Q: The target is a GDSL-type esterase/lipase family protein from Akkermansia muciniphila.

Target sequence: MAHGRYGTGSQDFSALLHLLAGTNNIGLWKGRQPAEQTVKGIREIAVRLLKRFPETRLILMEVTPYGPDPDSPLRRRQEEINRLLRRLELPRTTILSINGSLLKPDGTFREGMFKDHVHLTEKGYQAWADALLPLLNGEG

Starting minibinder: MSKVKKLVIFMNDGKLKILDEKSKDFKKYLKKVIKNNKYAKDILEILKEKGFSDELSISYGDFNAIIVVE

Folding the sequences together gives this model.
């Protein structure tokens, strides 16, 4: 069992890159930037990472919920972005969402997951880690 | 370049160590991530070049972390 051991990894083949991007983009533009433009930027970053690290896999995260109100323009923009992300066809890439762990069925925030309108608590980050650990193959 | 604001370290027991700039061990763990993970520097450079400041996660060997950048 190699769990908890310090050291450099022995190879690149199982390096797992994970990217969650777009949250600041929604906030900066207050929902005015078209979802297509945001997704174009995310795609460009992903393509660059995949080219620079050809032996890696990429986990592209759907953007986490922005704002507590499921009917707000910010939430609609966040979901538009995620719909477009799901359509991306990129090599070595998996689209992952943790948003079912962050939201109640009615779309409001699950208690304890957010410390403000957008930032996760420790419990929220644990949901993220729990989703990633099985994909890391090394049990983290 | 965007500044690293937070580190979320995956601990051996499955729990997290969450550090921000005010944490006394922040610089220590940030140095460990940068020194021991060859992908971390290159990923941070790519994010800087594209002007994105969001979260990234990287796994290399036994060291797993989420790096939050602003």
């Amino acid at each position: 069992m190699a769990h908890g051991r310090y050291g450099t990894g022995s190879q690149d083949f199982s390096a797992l890159l994970h990217l969650l991007a777009g949250t600041n983009n929604i906030g900066l533009w207050k929902g005015r930037q078209p979802a297509e433009q945001t997704v174009k930027g995310i795609r460009e970053i992903a393509v660059r990472l995949l080219k620079r690290f050809p032996e890696t896999r990429l986990i592209l995260m759907e953007v986490t919920p922005y704002g507590p109100d499921p009917d707000s323009p910010l939430r609609r923009r966040q979901e538009e972005i995620n719909r477009l992300l799901r359509r991306l066809e990129l090599p070595r890439t998996t689209i992952l969402s943790i948003n079912g762990s962050l939201l109640k069925p009615d779309g409001t925030f699950r208690e304890g997951m957010f410390k403000d309108h957008v930032h996760l608590t420790e419990k929220g980050y644990q949901a993220w880690a729990d989703a990633l650990l099985p994909l890391l193959n090394g049990e983290g | 370049m965007s500044k690293v604001k937070k580190l979320v370290i995956f601990m051996n027991d499955g729990k997290l160590k969450i550090l921000d700039e005010k944490s006394k061990d922040f610089k220590k763990y940030l140095k460990k991530v940068i020194k021991n993970n060859k992908y971390a520097k290159d990923i941070l450079e790519i994010l800087k070049e594209k002007g994105f400041s969001d979260e990234l996660s990287i796994s290399y060997g036994d060291f797993n972390a989420i790096i939050v950048v602003e």

All structures and binding outcomes here come from computation, not measurement.

In the first round, is the binder's Met11Lys variant predicted to bind more strongly?

A: Yes, more strongly, and it becomes the parent. Met11, on the first strand, has no steady target contact, and lysine only grazes target Leu133, so the contacts don't explain the gain.

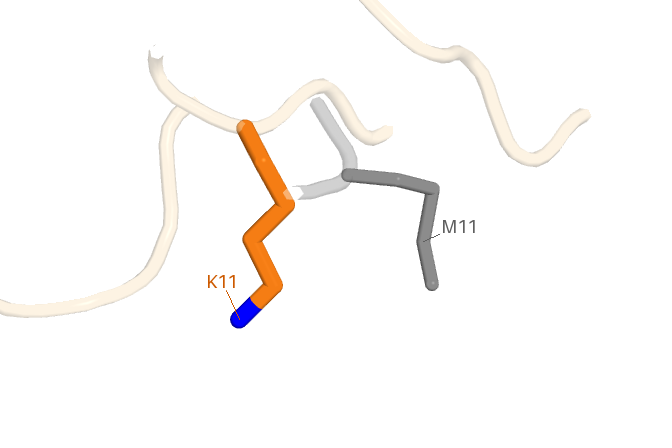
Met11Lys, with no target residue near enough to draw; close-ups show old side chains gray, new ones orange and target residues blue. These views use one predicted model apiece and draw its polar contacts as dashes; some don't hold up in repeat predictions, and the text doesn't count them.

Q: Do Leu16Lys and Ser59Tyr give the target a stronger predicted partner than the parent?

A: No, a weaker one, so the parent stays. On the second strand, Lys16 hydrogen-bonds to target Gln126 but loses leucine's packing against target Tyr125. On the third, Tyr59 loses serine's hydrogen bonds to target Leu16 and His18, and the binder shifts position. Either mutation could be responsible.

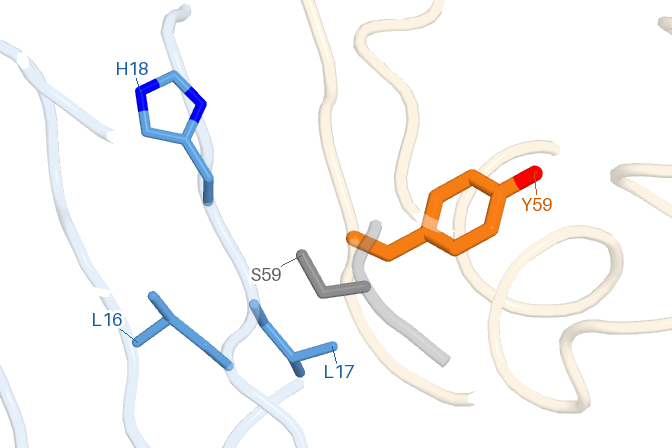
Ser59Tyr near target Leu16, Leu17 and His18, with the old binder laid onto the new pose.

Q: Is predicted binding worse after Glu55Gln, Ser57Gly, Ser59Pro and Gly61Glu?

A: No, it is better, and all four carry forward. Gln55 and Gly57 preserve the third strand's backbone pairing with target Leu20 and His18, and Gln55 adds a hydrogen bond to target Tyr125. Pro59 trades its hydrogen bonds for contact with target Ser14, while Glu61, in a loop, skims target Gln11. None earns individual credit.

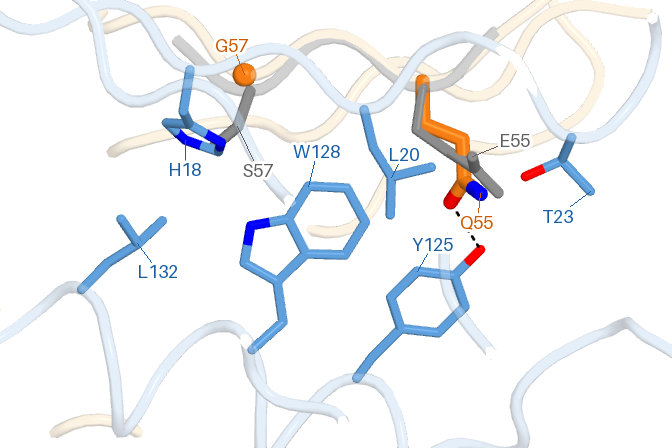
Glu55Gln and Ser57Gly near target His18, Leu20, Tyr125 and Trp128.

Q: Is the variant with Tyr39Ile, Leu56Phe, Gly57Phe and Glu61Arg a stronger binder in the predictions?

A: No, weaker, and it is dropped. On the second helix, Ile39 keeps target Phe53 but loses tyrosine's contacts with target Leu17, Glu55 and Thr56. Phe56 hardly engages, Phe57 meets target His18, Leu132 and Leu136, and Arg61 reaches target Thr8 and Gly9. The pose moves, perhaps to accommodate the added bulk.

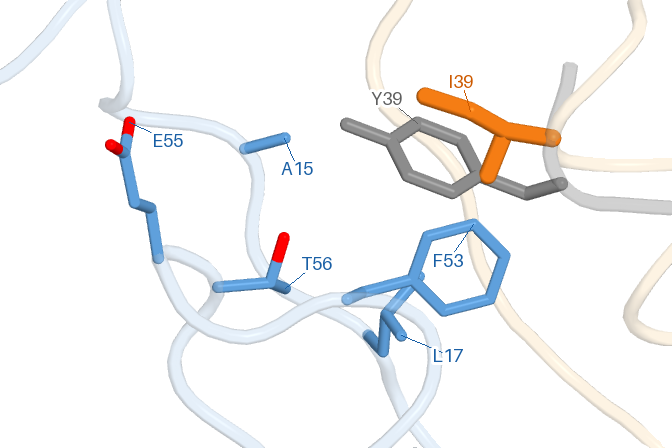
Tyr39Ile near target Leu17, Phe53, Glu55 and Thr56.

Q: Would Ile18Leu, Tyr39Asn and Leu56Ile be expected to make a stronger partner?

A: Yes, a stronger one, which becomes the parent. Leu18, on the second strand, adds a backbone hydrogen bond to target Glu122 and packing against target Tyr125. Ile56 settles against target Leu19, a natural hydrophobic match. Asn39 retains only target Phe53, so tyrosine's wider reach seems dispensable.

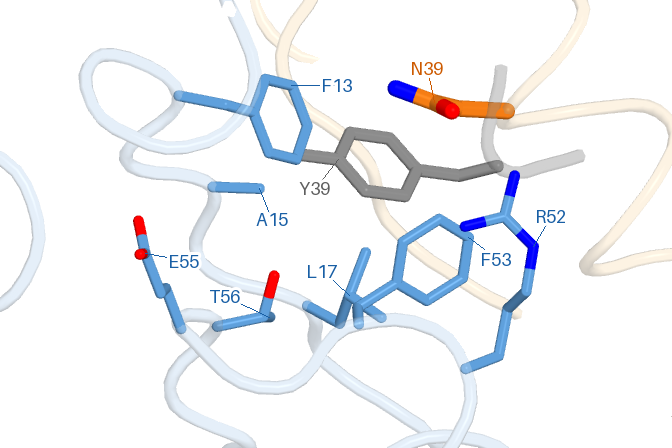
Tyr39Asn near target Leu17, Arg52, Phe53 and Glu55.

Q: Does Phe52Met worsen predicted binding?

A: No, it binds about the same, and the parent stays. This loop residue gives up target Ala21, Asn25 and Ile42 but still covers target Gly41 and Ile45. A flexible hydrophobic side chain apparently suffices.

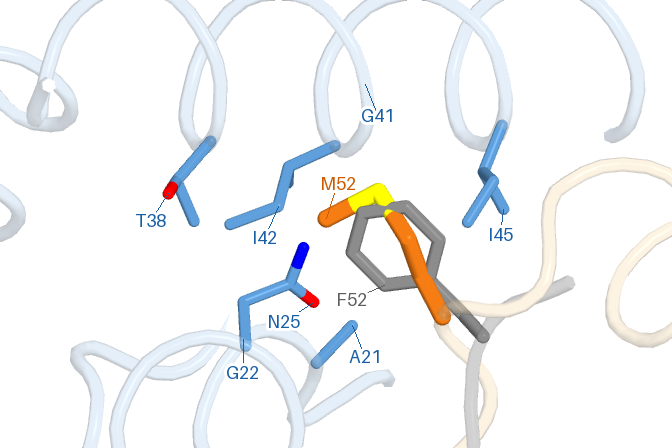
Phe52Met near target Ala21, Gly41, Ile42 and Ile45.

Q: Do Phe10Leu, Lys11Tyr and Asn12Asp strengthen predicted binding?

A: No, they weaken it and are discarded. Phe10, on the first strand, spans target His18, Ala129, Leu133 and Leu136, whereas leucine reaches only Ala129. Tyr11 and Asp12 remain peripheral. The lost hydrophobic coverage is a plausible cause, though it isn't isolated.

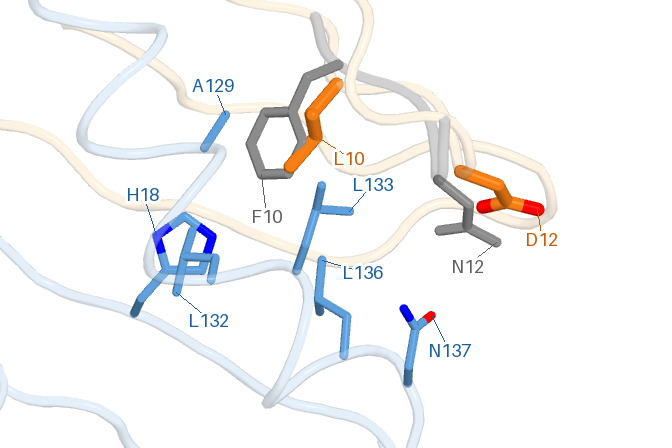
Phe10Leu and Asn12Asp near target Ala129, Leu133 and Leu136.

Q: Do Phe10Met and Ile46Gly give the target a stronger predicted partner?

A: No, a far weaker one, so neither is kept. Met10 touches target Ala129 and Leu132 but misses the rest of the ring's patch. Gly46 gives up isoleucine's packing against target Arg48, Leu49 and Arg52, and glycine can also destabilize a helix such as this one.

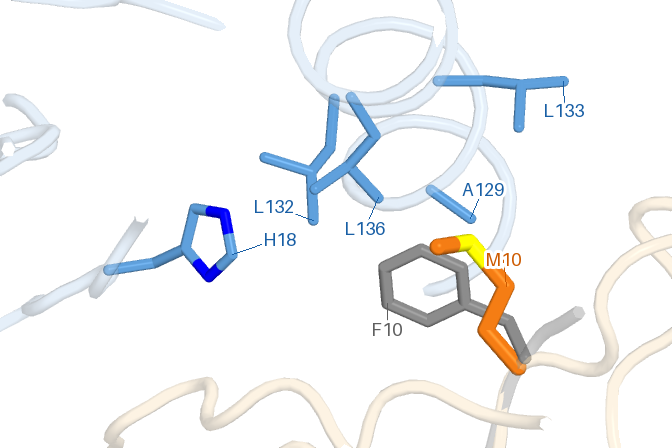
Phe10Met near target Ala129, Leu132, Leu133 and Leu136.

Q: Is predicted binding worse after Lys11Arg?

A: No, about the same, and lysine stays. Both side chains are long and positive, and both merely brush target Leu133.

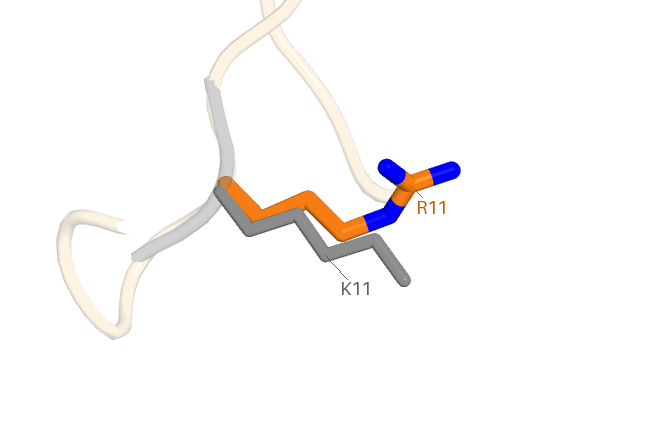
Lys11Arg, with no target residue near enough to draw.

Q: Is the variant with Phe52Met and Asp54Ala predicted to bind more strongly?

A: Yes, more strongly, and both carry forward. Met52 lies against target Ala21, Gly41 and Ile45. Ala54, on the third strand, keeps target Ala21 while losing target Leu19. Phe52Met alone made little difference, which points to Asp54Ala or the combination. Removing a charge beside nonpolar residues may make burial easier.

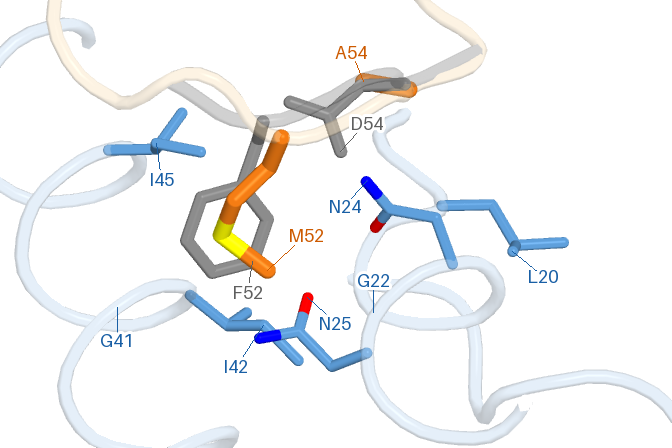
Phe52Met and Asp54Ala near target Leu20, Gly41 and Ile45.

Q: Would Leu18Gln be expected to make a stronger partner?

A: No, an equivalent one, so leucine stays. Glutamine loses the packing against target Glu122 and Tyr125 but preserves the backbone hydrogen bond to Glu122, suggesting that this packing is not essential.

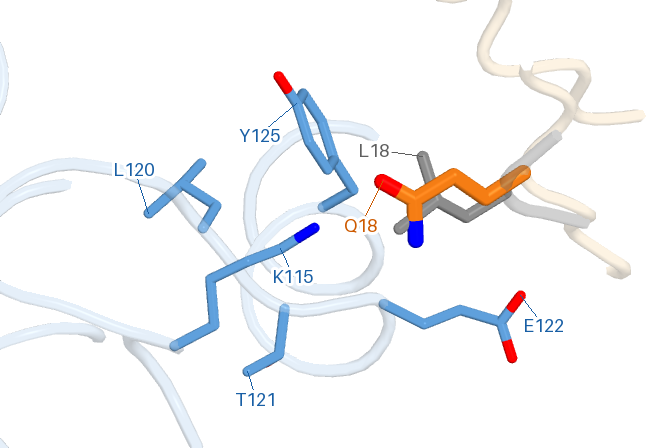
Leu18Gln near target Glu122 and Tyr125.

Q: Do Leu18Glu, Pro59Leu and Asn64Lys worsen predicted binding?

A: Yes, it is far worse, and the parent stands. Glu18 gains a salt bridge with target Lys115, but loses its hydrogen bond and packing and brings negative charge beside target Glu122. Leu59 moves from target Ala15 to Phe13. On the fourth strand, Lys64 presses against target Leu133 and Leu136. Either new charge could be costly.

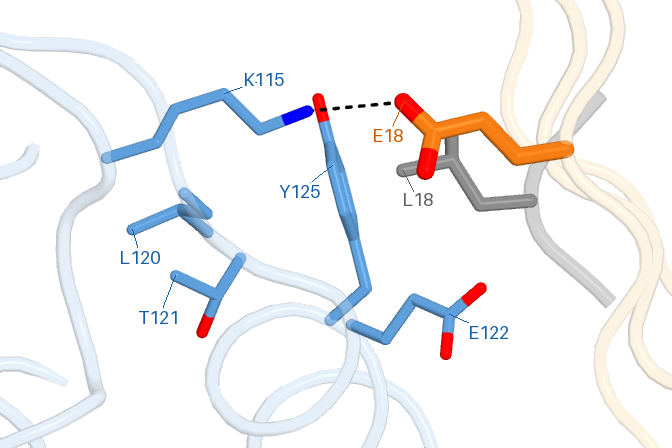
Leu18Glu near target Lys115, Glu122 and Tyr125.

Q: Is the Lys17His variant a stronger binder in the predictions?

A: No, it binds about as well and isn't kept. Either side chain at this second-strand position only skims target Glu122, so the charge seems to matter little.

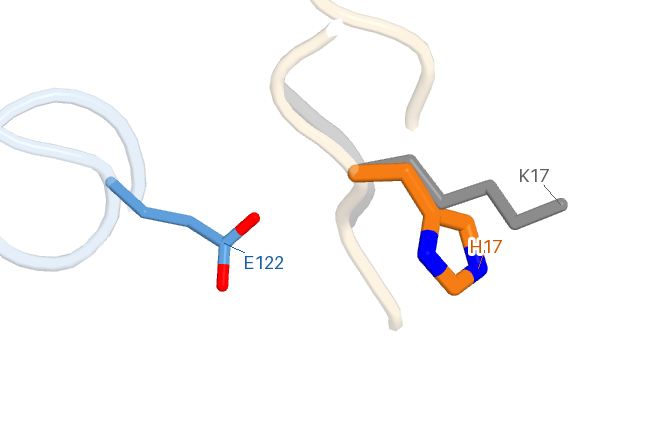
Lys17His near target Glu122.

Q: Do Phe10His, Ile43Val and Leu47Phe make a stronger predicted partner?

A: No, a weaker one, and they are dropped. The smaller, more polar His10 retains only target Ala129. On the second helix, Val43 no longer reaches target Leu17, while Phe47 keeps target Ile45 and adds Leu19. The lost hydrophobic contacts may outweigh that addition.

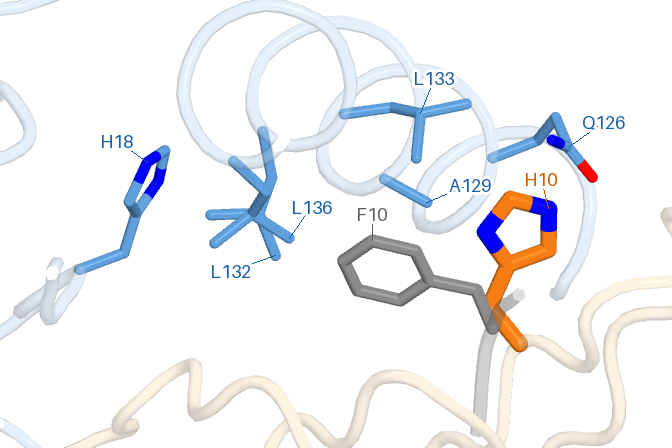
Phe10His near target His18, Ala129, Leu133 and Leu136.

Q: Is predicted binding worse after Asn64Lys alone?

A: Yes, far worse, so asparagine stays. It scarcely meets target Leu136, whereas lysine lies against it, and binder Leu18 loses its hydrogen bond to target Glu122. A long, charged side chain probably suits this hydrophobic patch poorly. That could also account for the earlier loss in the variant containing Lys64.

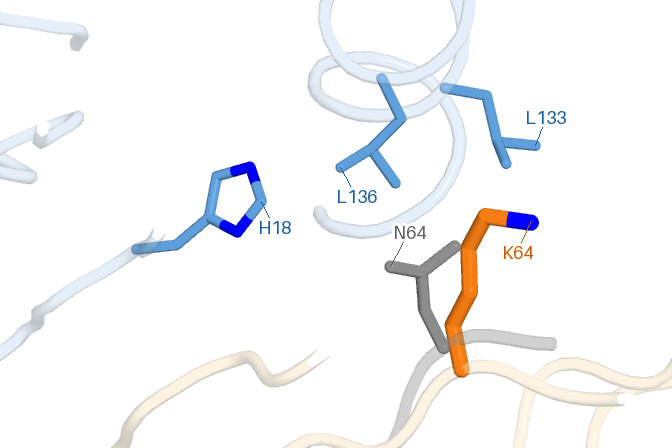
Asn64Lys near target His18, Leu133 and Leu136.

Q: Do Leu18Ile, Asp42Glu, Met52Phe and Gln55Glu strengthen predicted binding?

A: No, it is far weaker, and none is kept. Ile18 loses the backbone hydrogen bond to target Glu122. Glu42, on the second helix, keeps the salt bridge with target Arg52 but not the packing. Phe52 regains target Asn25 and Ile42, and Glu55 keeps glutamine's contacts while adding charge beside target Trp128. These modest changes don't readily explain so large a drop.

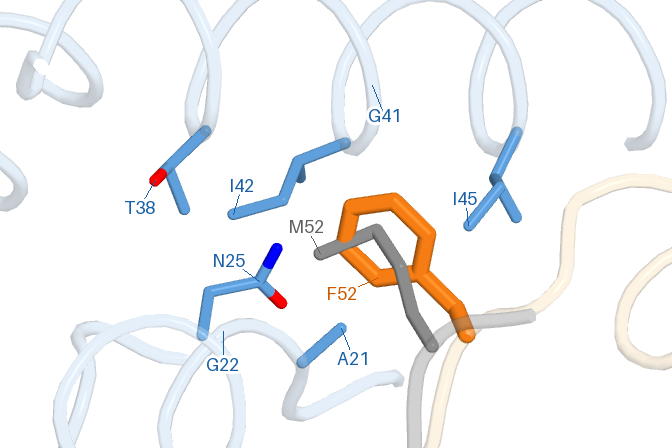
Met52Phe near target Ala21, Asn25, Ile42 and Ile45.

Q: Would Gln55Phe and Ile56Ala be expected to give the target a stronger partner?

A: No, a far weaker one, so the parent stays. Phe55 keeps the backbone pairing with target Leu20 and contact with target Trp128, but cannot hydrogen-bond to target Tyr125. Ala56 is too short to reach target Leu19. Both losses could contribute.

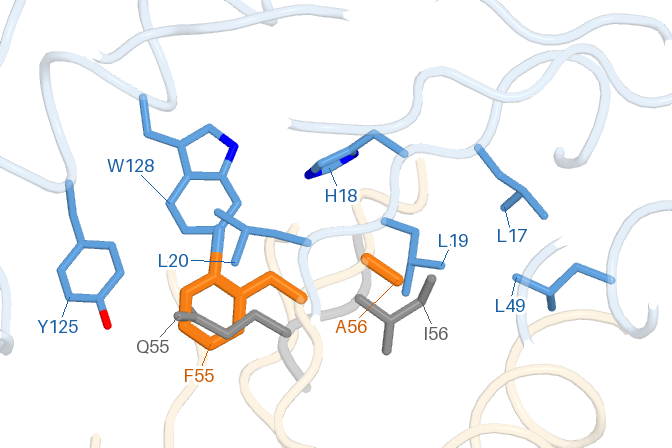
Gln55Phe and Ile56Ala near target Leu19, Leu20, Tyr125 and Trp128.

Q: Which design comes out best overall?

A: The one combining Met11Lys, Ile18Leu, Tyr39Asn, Phe52Met, Asp54Ala, Glu55Gln, Leu56Ile, Ser57Gly, Ser59Pro and Gly61Glu. It is predicted to bind far better than the starting design, with a confidently modelled interface.

Final sequence: MSKVKKLVIFKNDGKLKLLDEKSKDFKKYLKKVIKNNKNAKDILEILKEKGMSAQIGIPYEDFNAIIVVE

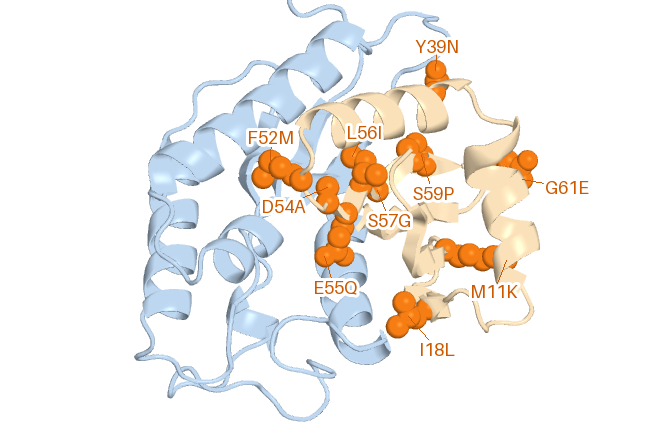
The final complex, with the target pale blue, the binder pale orange and side chains that differ from the start as orange spheres.

Q: What does this target want from a binder?

A: The predictions favor a strand that pairs through binder Gln55 and Gly57 with target Leu20 and His18. Along it, they favor a small, uncharged residue at 54, a neutral hydrogen-bonding side chain at 55 facing target Tyr125, and a hydrophobic one at 56 against target Leu19.

On one flank, binder Phe10 covers target Ala129, Leu133 and Leu136, and binder Leu16 meets target Tyr125. Binder position 18 accepts leucine or glutamine, both retaining the backbone bond to target Glu122. On the other flank, binder Ile43, Ile46, Leu47 and Met52 cover the hydrophobic surface around target Ile45 and Leu49. Binder Asp42, Glu49 and Lys50 form salt bridges with target Arg52, Arg48 and Glu44, respectively.

The clearest thing to avoid is lysine at binder position 64. The predictions also disfavor replacing binder Phe10 or shrinking binder Ile43, Ile46 or Ile56, though those changes always come with other mutations.